Researcher: The target is ketosteroid isomerase from Thermomonosporaceae: MDLADRFLTAITSGDTDALRAMYAPGATIWHAGAGVQAVDDNLRTLRWLSRTLRDMRYEDVRRDPLPDGYAQRHVLRGSLPDGSPFELDACLFVTVRDGRIARLEEYADSRGSGPLRELAAAQRAARTDASADARTDARTDARTDARA

The starting design is a 93-residue minibinder: MSRVIRIKDEDFSVDEVEMFLRMMRNKPFDEAVKAMIESLIQYFDGDLEALAYFLRKAEKLVDPEYREIMREVYRRVLELYREALEERRRRRR

A model of the two together, with the target as the first chain:
């Protein structure tokens, strides 16, 4: 089984030890719109995702070789806790070095899917209403205060 | 105030469970209870004992609006746990 297939299998099975072994030392994960994520944070997020989505699976997977890795298009599917469908269309650009992932760049469009995303947005809007209506810019990154 | 419950060597967040509850807010009560049970059993990797312990501790920690549904989820998880223990005894004894 090649690296790209092993990576997806480890994600859906929640195998964080296998995932860690697939990352090169110093590997970075970048998410369009959210920035760079360290491996430890990525593993926590992937484990949470595999615990939360029922029937978590990658569908419509297509890969194209690149000089130093591969590009992958896919749809991540599953069921949310309330039973509604979750769907995340994404494109990955993966740099591979010495058989391990050195860099992963993800572009994902979840605007048209995921009640989870809608719930998070509704919570953010409610908090913004309480503090300041006059400001609508991106300075509302309150995650810094909730690092526990 | 931390809303984390430690079970064995792992921490479980009440905030994440409340997120599940908020997703259920437009469901009829019985449907929401069923969905919560299914999701939490998966979240706890099928460990009904750990889940029951978590639910007992979490009732006081959740927002009061969620206490009724959390009590019913707990009651039903205890029934499932008791049934699993009885089935195990029948097969081994």
């Amino acid at each position: 089984m090649d690296l790209a297939d092993r990576f997806l299998t480890a994600i859906t099975s929640g195998d964080t030890d296998a995932l860690r072994a697939m990352y090169a030392p110093g590997a970075t994960i970048w998410h369009a719109g959210a920035g760079v994520q360290a491996v430890d944070d990525n593993l926590r997020t992937l484990r949470w995702l595999s615990r939360t989505l029922r029937d978590m699976r990658y569908e419509d997977v297509r890969r194209d070789p690149l000089p130093d890795g591969y590009a992958q298009r896919h749809v991540l599917r599953g069921s949310l806790p309330d039973g509604s469908p979750f769907e995340l269309d994404a494109c990955l650009f993966v740099t591979v070095r010495d058989g391990r992932i050195a860099r992963l760049e993800e572009y994902a469009d979840s605007r048209g899917s995921g009640p989870l995303r809608e719930l998070a947005a509704a919570q953010r809007a409610a908090r913004t209403d309480a503090s300041a209506d006059a400001r609508t810019d991106a300075r509302t990154d309150a995650r810094t205060d909730a690092r526990a | 105030m931390s809303r984390v419950i430690r079970i064995k060597d792992e921490d479980f967040s009440v905030d994440e469970v409340e997120m599940f509850l908020r997703m259920m807010r437009n469901k009829p009560f019985d449907e929401a209870v069923k969905a919560m049970i299914e999701s939490l059993i998966q979240y706890f990797d099928g460990d009904l004992e750990a889940l029951a312990y978590f639910l007992r501790k979490a009732e006081k920690l959740v927002d009061p609006e969620y206490r009724e549904i959390m009590r019913e989820v707990y009651r039903r998880v205890l029934e499932l746990y008791r049934e699993a223990l009885e089935e195990r005894r029948r097969r081994r004894r």

Where do they meet?

Modeller: The binder's first helix lies against target L119 and the loop carrying P81 and D82. Its second helix and nearby acidic residues face target R47, R51 and R54. All structures and outcomes here are computed, with no experiment behind them.

Researcher: What happens with the binder replacements M19T and E38K?

Modeller: Predicted affinity holds about level, so the working design stays. Like the methionine, T19 rests on target L119, and it adds contact with A122 and a hydrogen bond to Q123. K38 still touches target R54 but forfeits the salt bridge, while binder E16 forms one with target R127. Gains and losses may cancel.

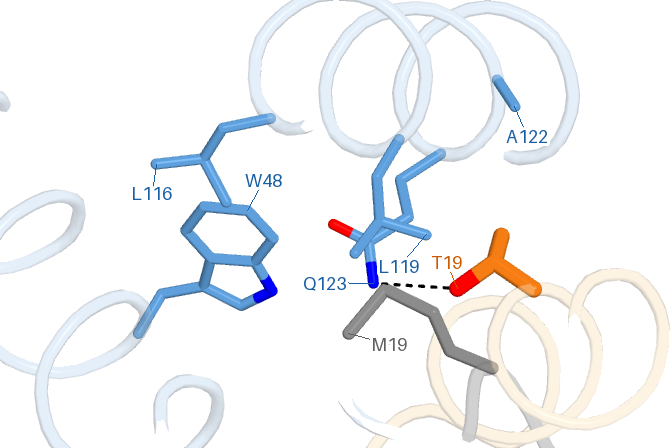
M19T near target L119, A122 and Q123, with the old side chain gray, the new one orange and target residues blue. Only one of the repeated predictions is pictured each time, with dashes for its possible hydrogen bonds; the description keeps to bonds found in a majority of the models.

Researcher: And M19W, M24Y and Y43E?

Modeller: Predicted affinity falls sharply, and no reliable pose emerges. Bulky rings replace the flexible methionines that lay on target L119, P81 and D82, and an acid replaces the ring against R51. Crowding or lost packing could be responsible.

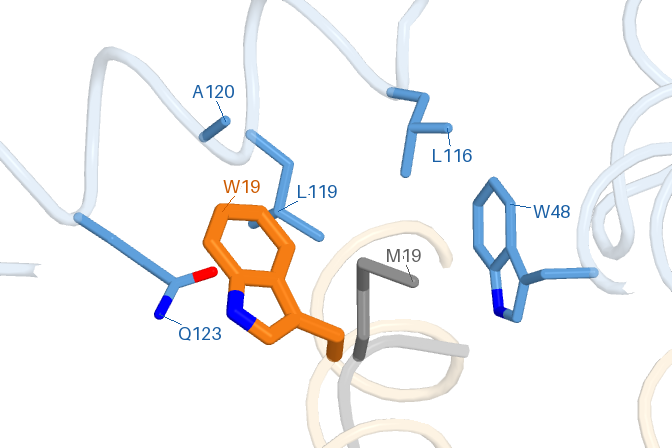
M19W overlaid on the earlier pose, near target W48, L119 and Q123.

Researcher: What about Q42H with Y43F?

Modeller: Predicted affinity rises, and this becomes the working design. Q42 hydrogen-bonded to the target backbone at R51 and L53; H42 bonds at S50 and L53 and lies against R51 and R54. F43 keeps the tyrosine's contact with R51, suggesting the hydroxyl is dispensable. Flat rings suit arginine side chains, though either replacement could supply the gain.

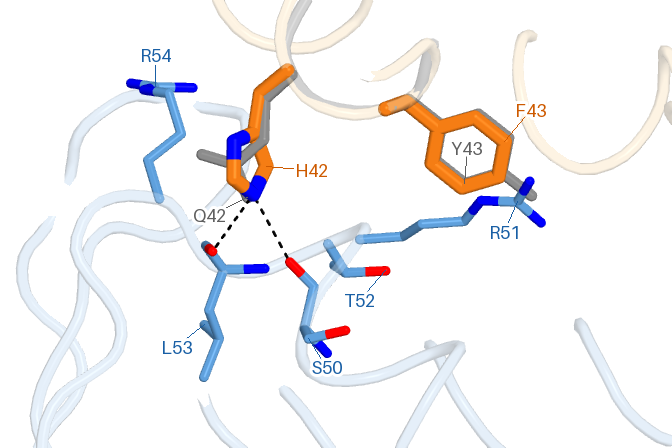
Q42H and Y43F beside target S50, R51, L53 and R54.

Researcher: How do E10H, M19H and K27Q fare?

Modeller: They bring a steep fall in predicted affinity, with no dependable pose. E10 had a salt bridge to target R51, M19 lay on L119 and A122, and K27 bonded to the D82 backbone. Removing charges that complement the target could hurt, as could putting a polar ring on a greasy patch.

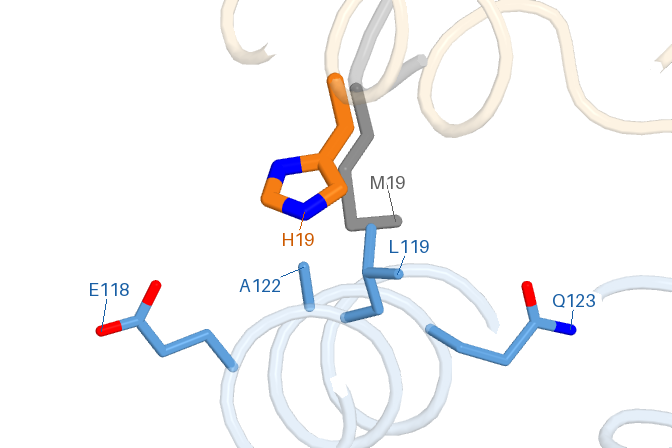
M19H overlaid on the earlier pose, near target L119 and A122.

Researcher: Suppose the step is A35Y, H42Q and D45H.

Modeller: Predicted affinity falls. Y35 reaches target D82 and G83, beyond the alanine's range. But Q42 keeps only the backbone bond to target S50, losing that to L53, and H45 trades the salt bridge with R47 for contact with R51. Binder E10 picks up R47, apparently without making up the difference.

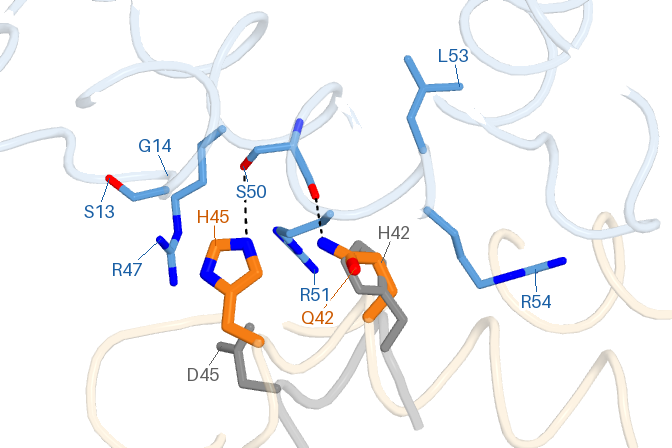
H42Q and D45H among target R47, S50, R51, L53 and R54.

Researcher: What do M19A and D45E do?

Modeller: Predicted affinity falls a long way, and the binder's placement becomes uncertain. Alanine removes most of the side chain covering target L119 and A122, while glutamate lengthens the acid that paired with R47. Without a pose, contacts cannot explain the drop.

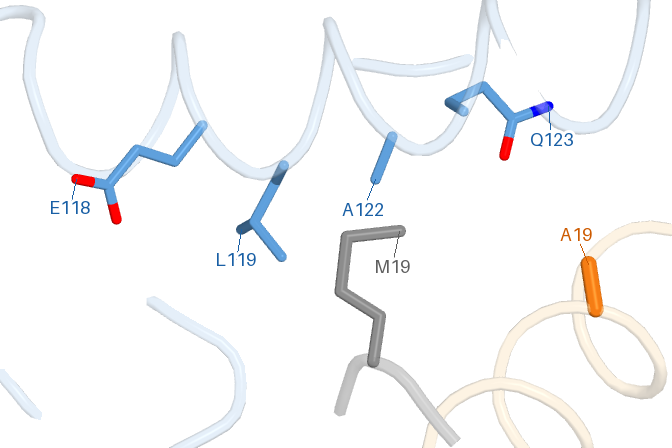
M19A overlaid on the earlier pose, near target L119 and A122.

Researcher: And M19F with K27H?

Modeller: The fall in predicted affinity is large, and no trustworthy complex forms. Phenylalanine is hydrophobic but stiffer than methionine and may fit poorly against target L119 and A122. Histidine lacks the reach and steady charge of the lysine at target D82. Either could be the cause.

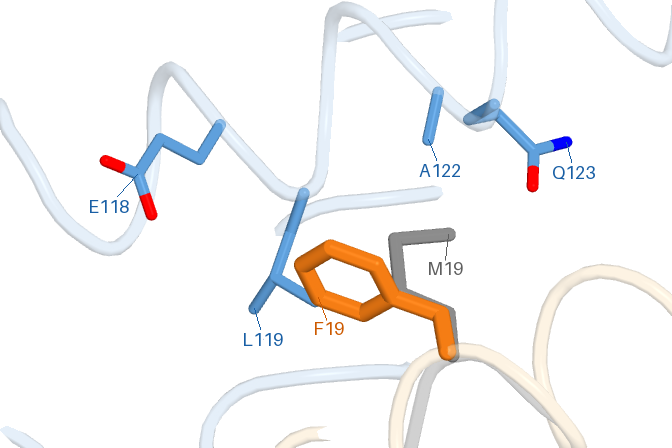
M19F overlaid on the earlier pose, near target L119 and A122.

Researcher: What comes of L21F and D45E?

Modeller: Predicted affinity rises, and both enter the working design. Binder position 21 has no lasting target contact before or after. E45 keeps the aspartate's salt bridge to target R47, and binder S39 loses its bond to the P81 backbone. These contacts don't explain the gain, though D45E is evidently acceptable in this company.

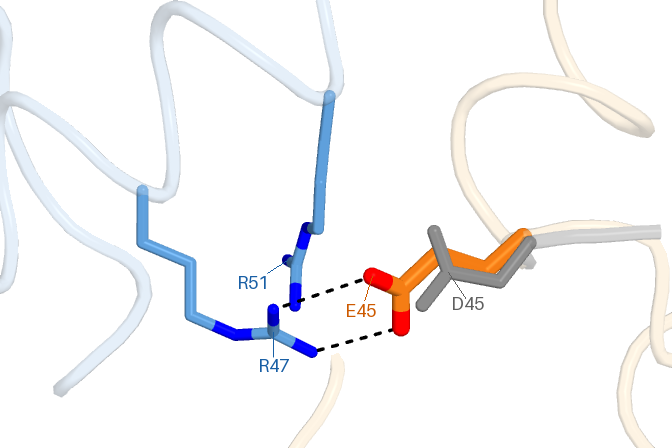
D45E beside target R47 and R51.

Researcher: How about E16M and S39W?

Modeller: Predicted affinity falls sharply. M16 only grazes target A122 and Q123, where the glutamate rested on Q123. W39 keeps the serine's contact with P81, covers T52 and bonds to its backbone. However, the binder shifts, with its F20 leaving target T52 and its M23 leaving L80. The tryptophan may be competing with F20 for space.

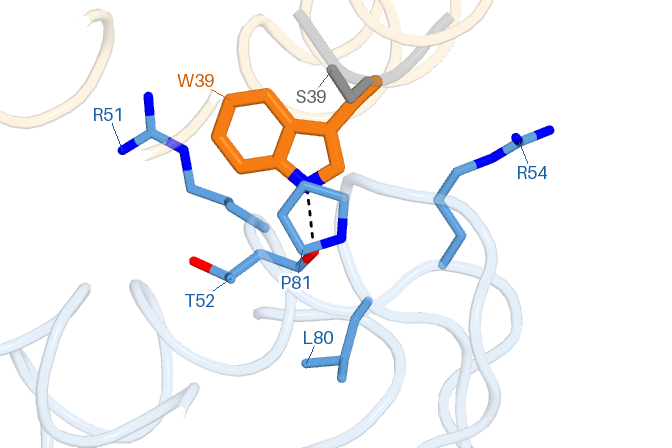
S39W near target T52 and P81, with the old binder overlaid on the new pose.

Researcher: What follows from F12Q, D15W and H42R?

Modeller: A large fall in predicted affinity, without a credible pose. F12 only brushed target R51, and D15 target A122 and A126. H42 was well engaged, and arginine there would bring positive charge beside target R51 and R54. Repulsion is plausible, but the other replacements could contribute.

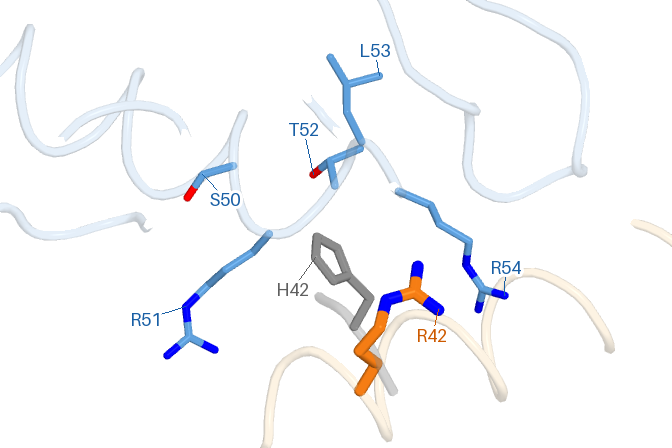
H42R beside target S50, R51, L53 and R54.

Researcher: And S39W paired with A35L?

Modeller: Predicted affinity falls. L35, like the alanine, only skims the target loop around P81. W39 spreads over target T52, R54 and P81, but binder M19 loses target A122 and M23 loses L80. Again the tryptophan seems to gain contact at the first helix's expense.

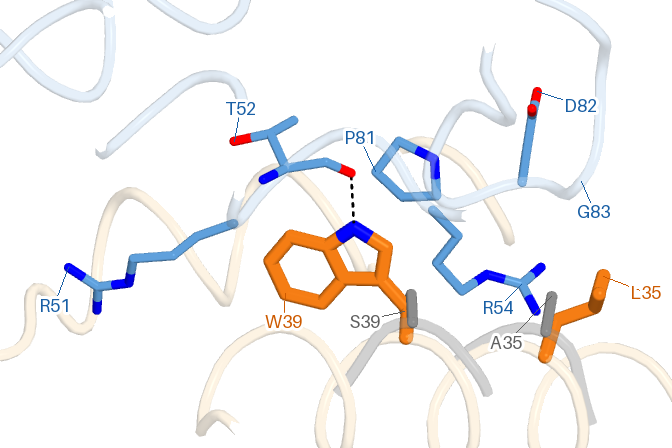
S39W and A35L near target T52, R54, P81 and D82.

Researcher: What about M1T, H42L and E45D?

Modeller: Predicted affinity falls heavily. T1 hardly reaches the target, and D45 preserves the salt bridge with R47. L42 still lies against target R51 and R54, but its side chain cannot make the histidine's hydrogen bonds to the S50 and L53 backbone. That loss is the likeliest cause, though it isn't isolated.

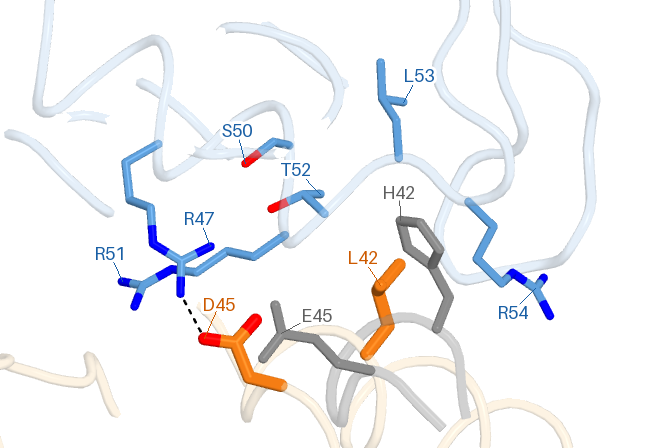
H42L and E45D near target R47, S50, R51, L53 and R54.

Researcher: What happens with E16M, F20V and S39W together?

Modeller: Predicted affinity rises, and the working design takes all three. M16 leaves target Q123 for hydrophobic W48 and L119. V20 keeps P81 and L119 but vacates T52, which W39 covers while bonding to its backbone. Binder M23 loses target L80 and L119. F20V is the only difference from the earlier E16M and S39W step, so it turns that loss into a gain, probably by making room for the tryptophan.

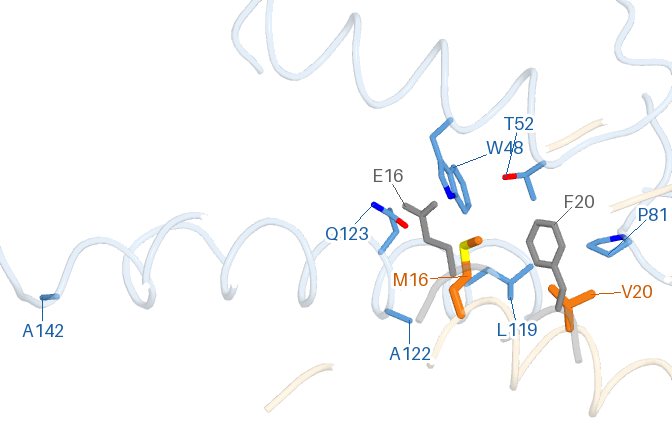
E16M and F20V near target W48, T52, P81 and L119.

Researcher: How do D11Y and E38A compare?

Modeller: With those, predicted affinity falls. Y11 rests on target A130 and bonds through its backbone to Q123, both of which the aspartate scarcely reached. A38 gives up the salt bridge to target R54, and binder M23 slips off P81. Those losses may outweigh the gains, although E38K lost that bridge earlier without a net cost.

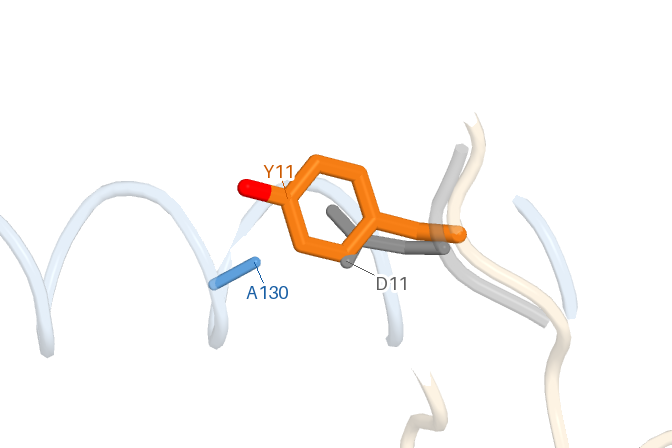
D11Y beside target A130.

Researcher: And F12Y with I37V?

Modeller: Predicted affinity is essentially unchanged, and neither is kept. The new hydroxyl lets Y12 hydrogen-bond to target R51, which F12 only brushed, and binder E45 gains a salt bridge there too. Position 37 stays clear of the target. Exposed polar contacts compete with water, which may explain why they add so little.

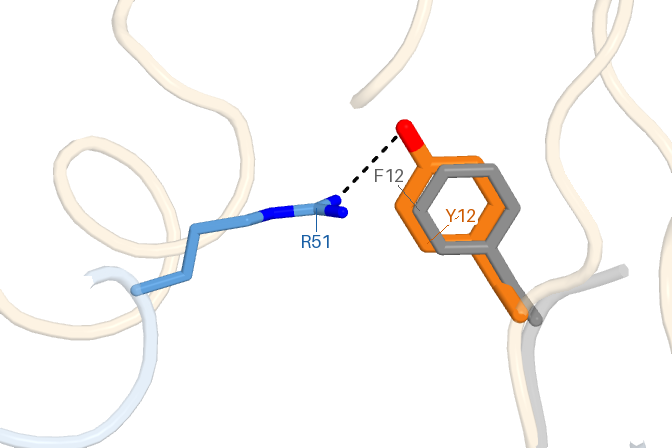
F12Y beside target R51.

Researcher: What do M19A, A35L and R90G give?

Modeller: About the same predicted affinity, so the working design stands. A19 largely lets go of target L119 and A122, but binder M23 moves onto L119, and L35 reaches target D82. Binder K27 loses its backbone bond to D82, and position 90 stays out of the interface. Neighbours may compensate for a small residue at 19 here, unlike in the earlier M19A step.

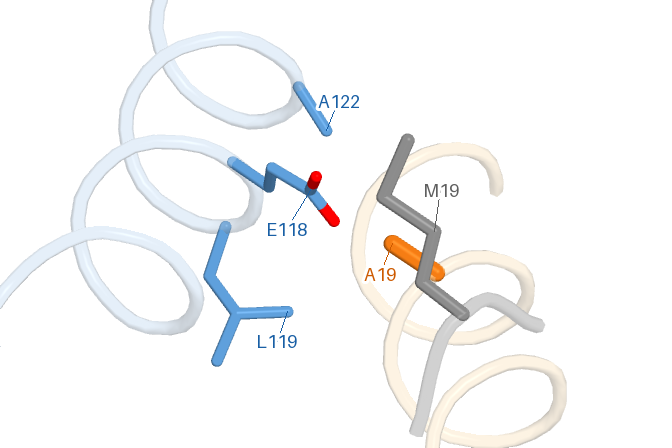
M19A near target E118, L119 and A122.

Researcher: Suppose we take M16W and W39E.

Modeller: Predicted affinity falls. W16 sits on target A122 and Q123, abandoning the methionine's place on W48 and L119. E39 gains a salt bridge to target R54 but loses the tryptophan's packing and backbone bond at T52, and binder V20 comes off P81. The new charge pair seems a poor exchange for that hydrophobic contact.

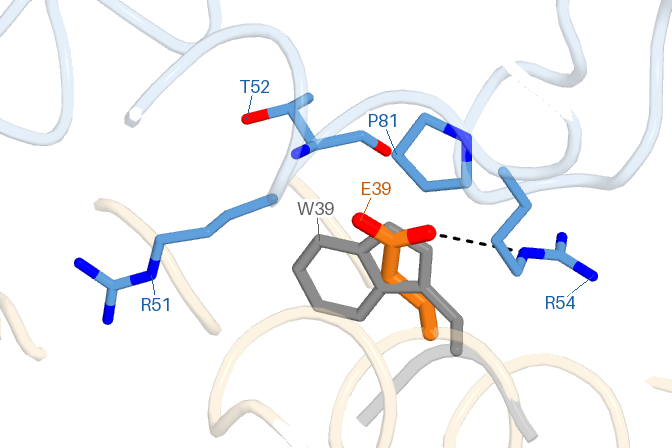
W39E near target T52, R54 and P81.

Researcher: And M19Y with M23K?

Modeller: Here predicted affinity falls, and the binder shifts. Y19 keeps target L119 and bonds to E118 but loses A122. K23 only grazes target D82, despite the opposite charge, where methionine covered P81 and D82. Binder M16 also leaves target W48, and K27 leaves D82. The bulkier ring or the lost nonpolar contact could be unseating the helix.

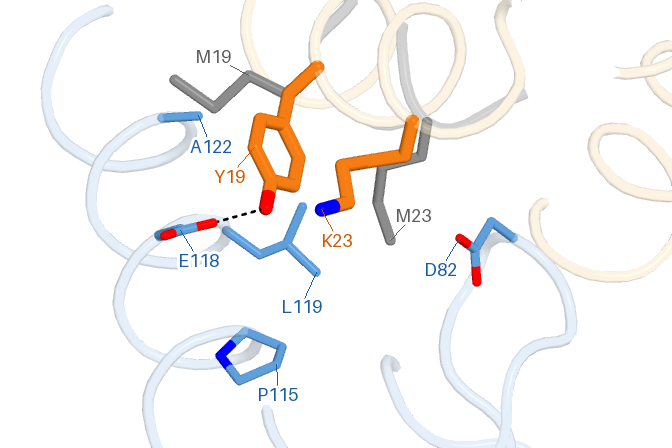
M19Y and M23K near target D82, E118 and L119, with the old binder overlaid on the new pose.

Researcher: Which design comes out best overall?

Modeller: The one carrying E16M, F20V, L21F, S39W, Q42H, Y43F and D45E. Its predicted affinity is far above the start's, and its interface is modelled with confidence.

Its sequence is: MSRVIRIKDEDFSVDMVEMVFRMMRNKPFDEAVKAMIEWLIHFFEGDLEALAYFLRKAEKLVDPEYREIMREVYRRVLELYREALEERRRRRR

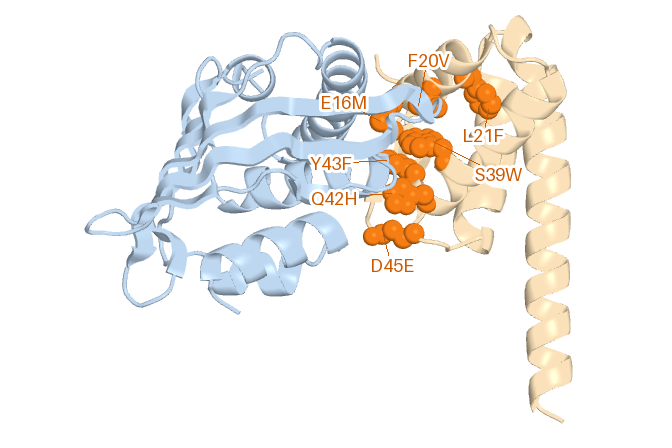
The final complex, with the target pale blue, the binder pale orange and side chains differing from the start as orange spheres.

Researcher: So what does this target want from a binder?

Modeller: The predictions favor flexible hydrophobic residues along the first helix: M16 on target W48 and L119, M19 on L119 and A122, and M23 and M24 on P81 and D82, with binder K27 bonding to the D82 backbone. They favor W39 over target T52 and P81, provided its neighbour at 20 is small, as valine is.

Along the target's arginine-rich stretch, they favor H42 bonding to the S50 and L53 backbone, F43 against W48 and R51, and acids at binder positions 10, 38 and 45 facing R47, R51 and R54.

They disfavor W39 alongside F20. Every step that puts a ring at 19, or replaces H42 or K27, also lowers predicted affinity, though always together with other replacements. An extra hydrogen bond or salt bridge is no guarantee of a predicted gain, especially when existing packing is given up for it.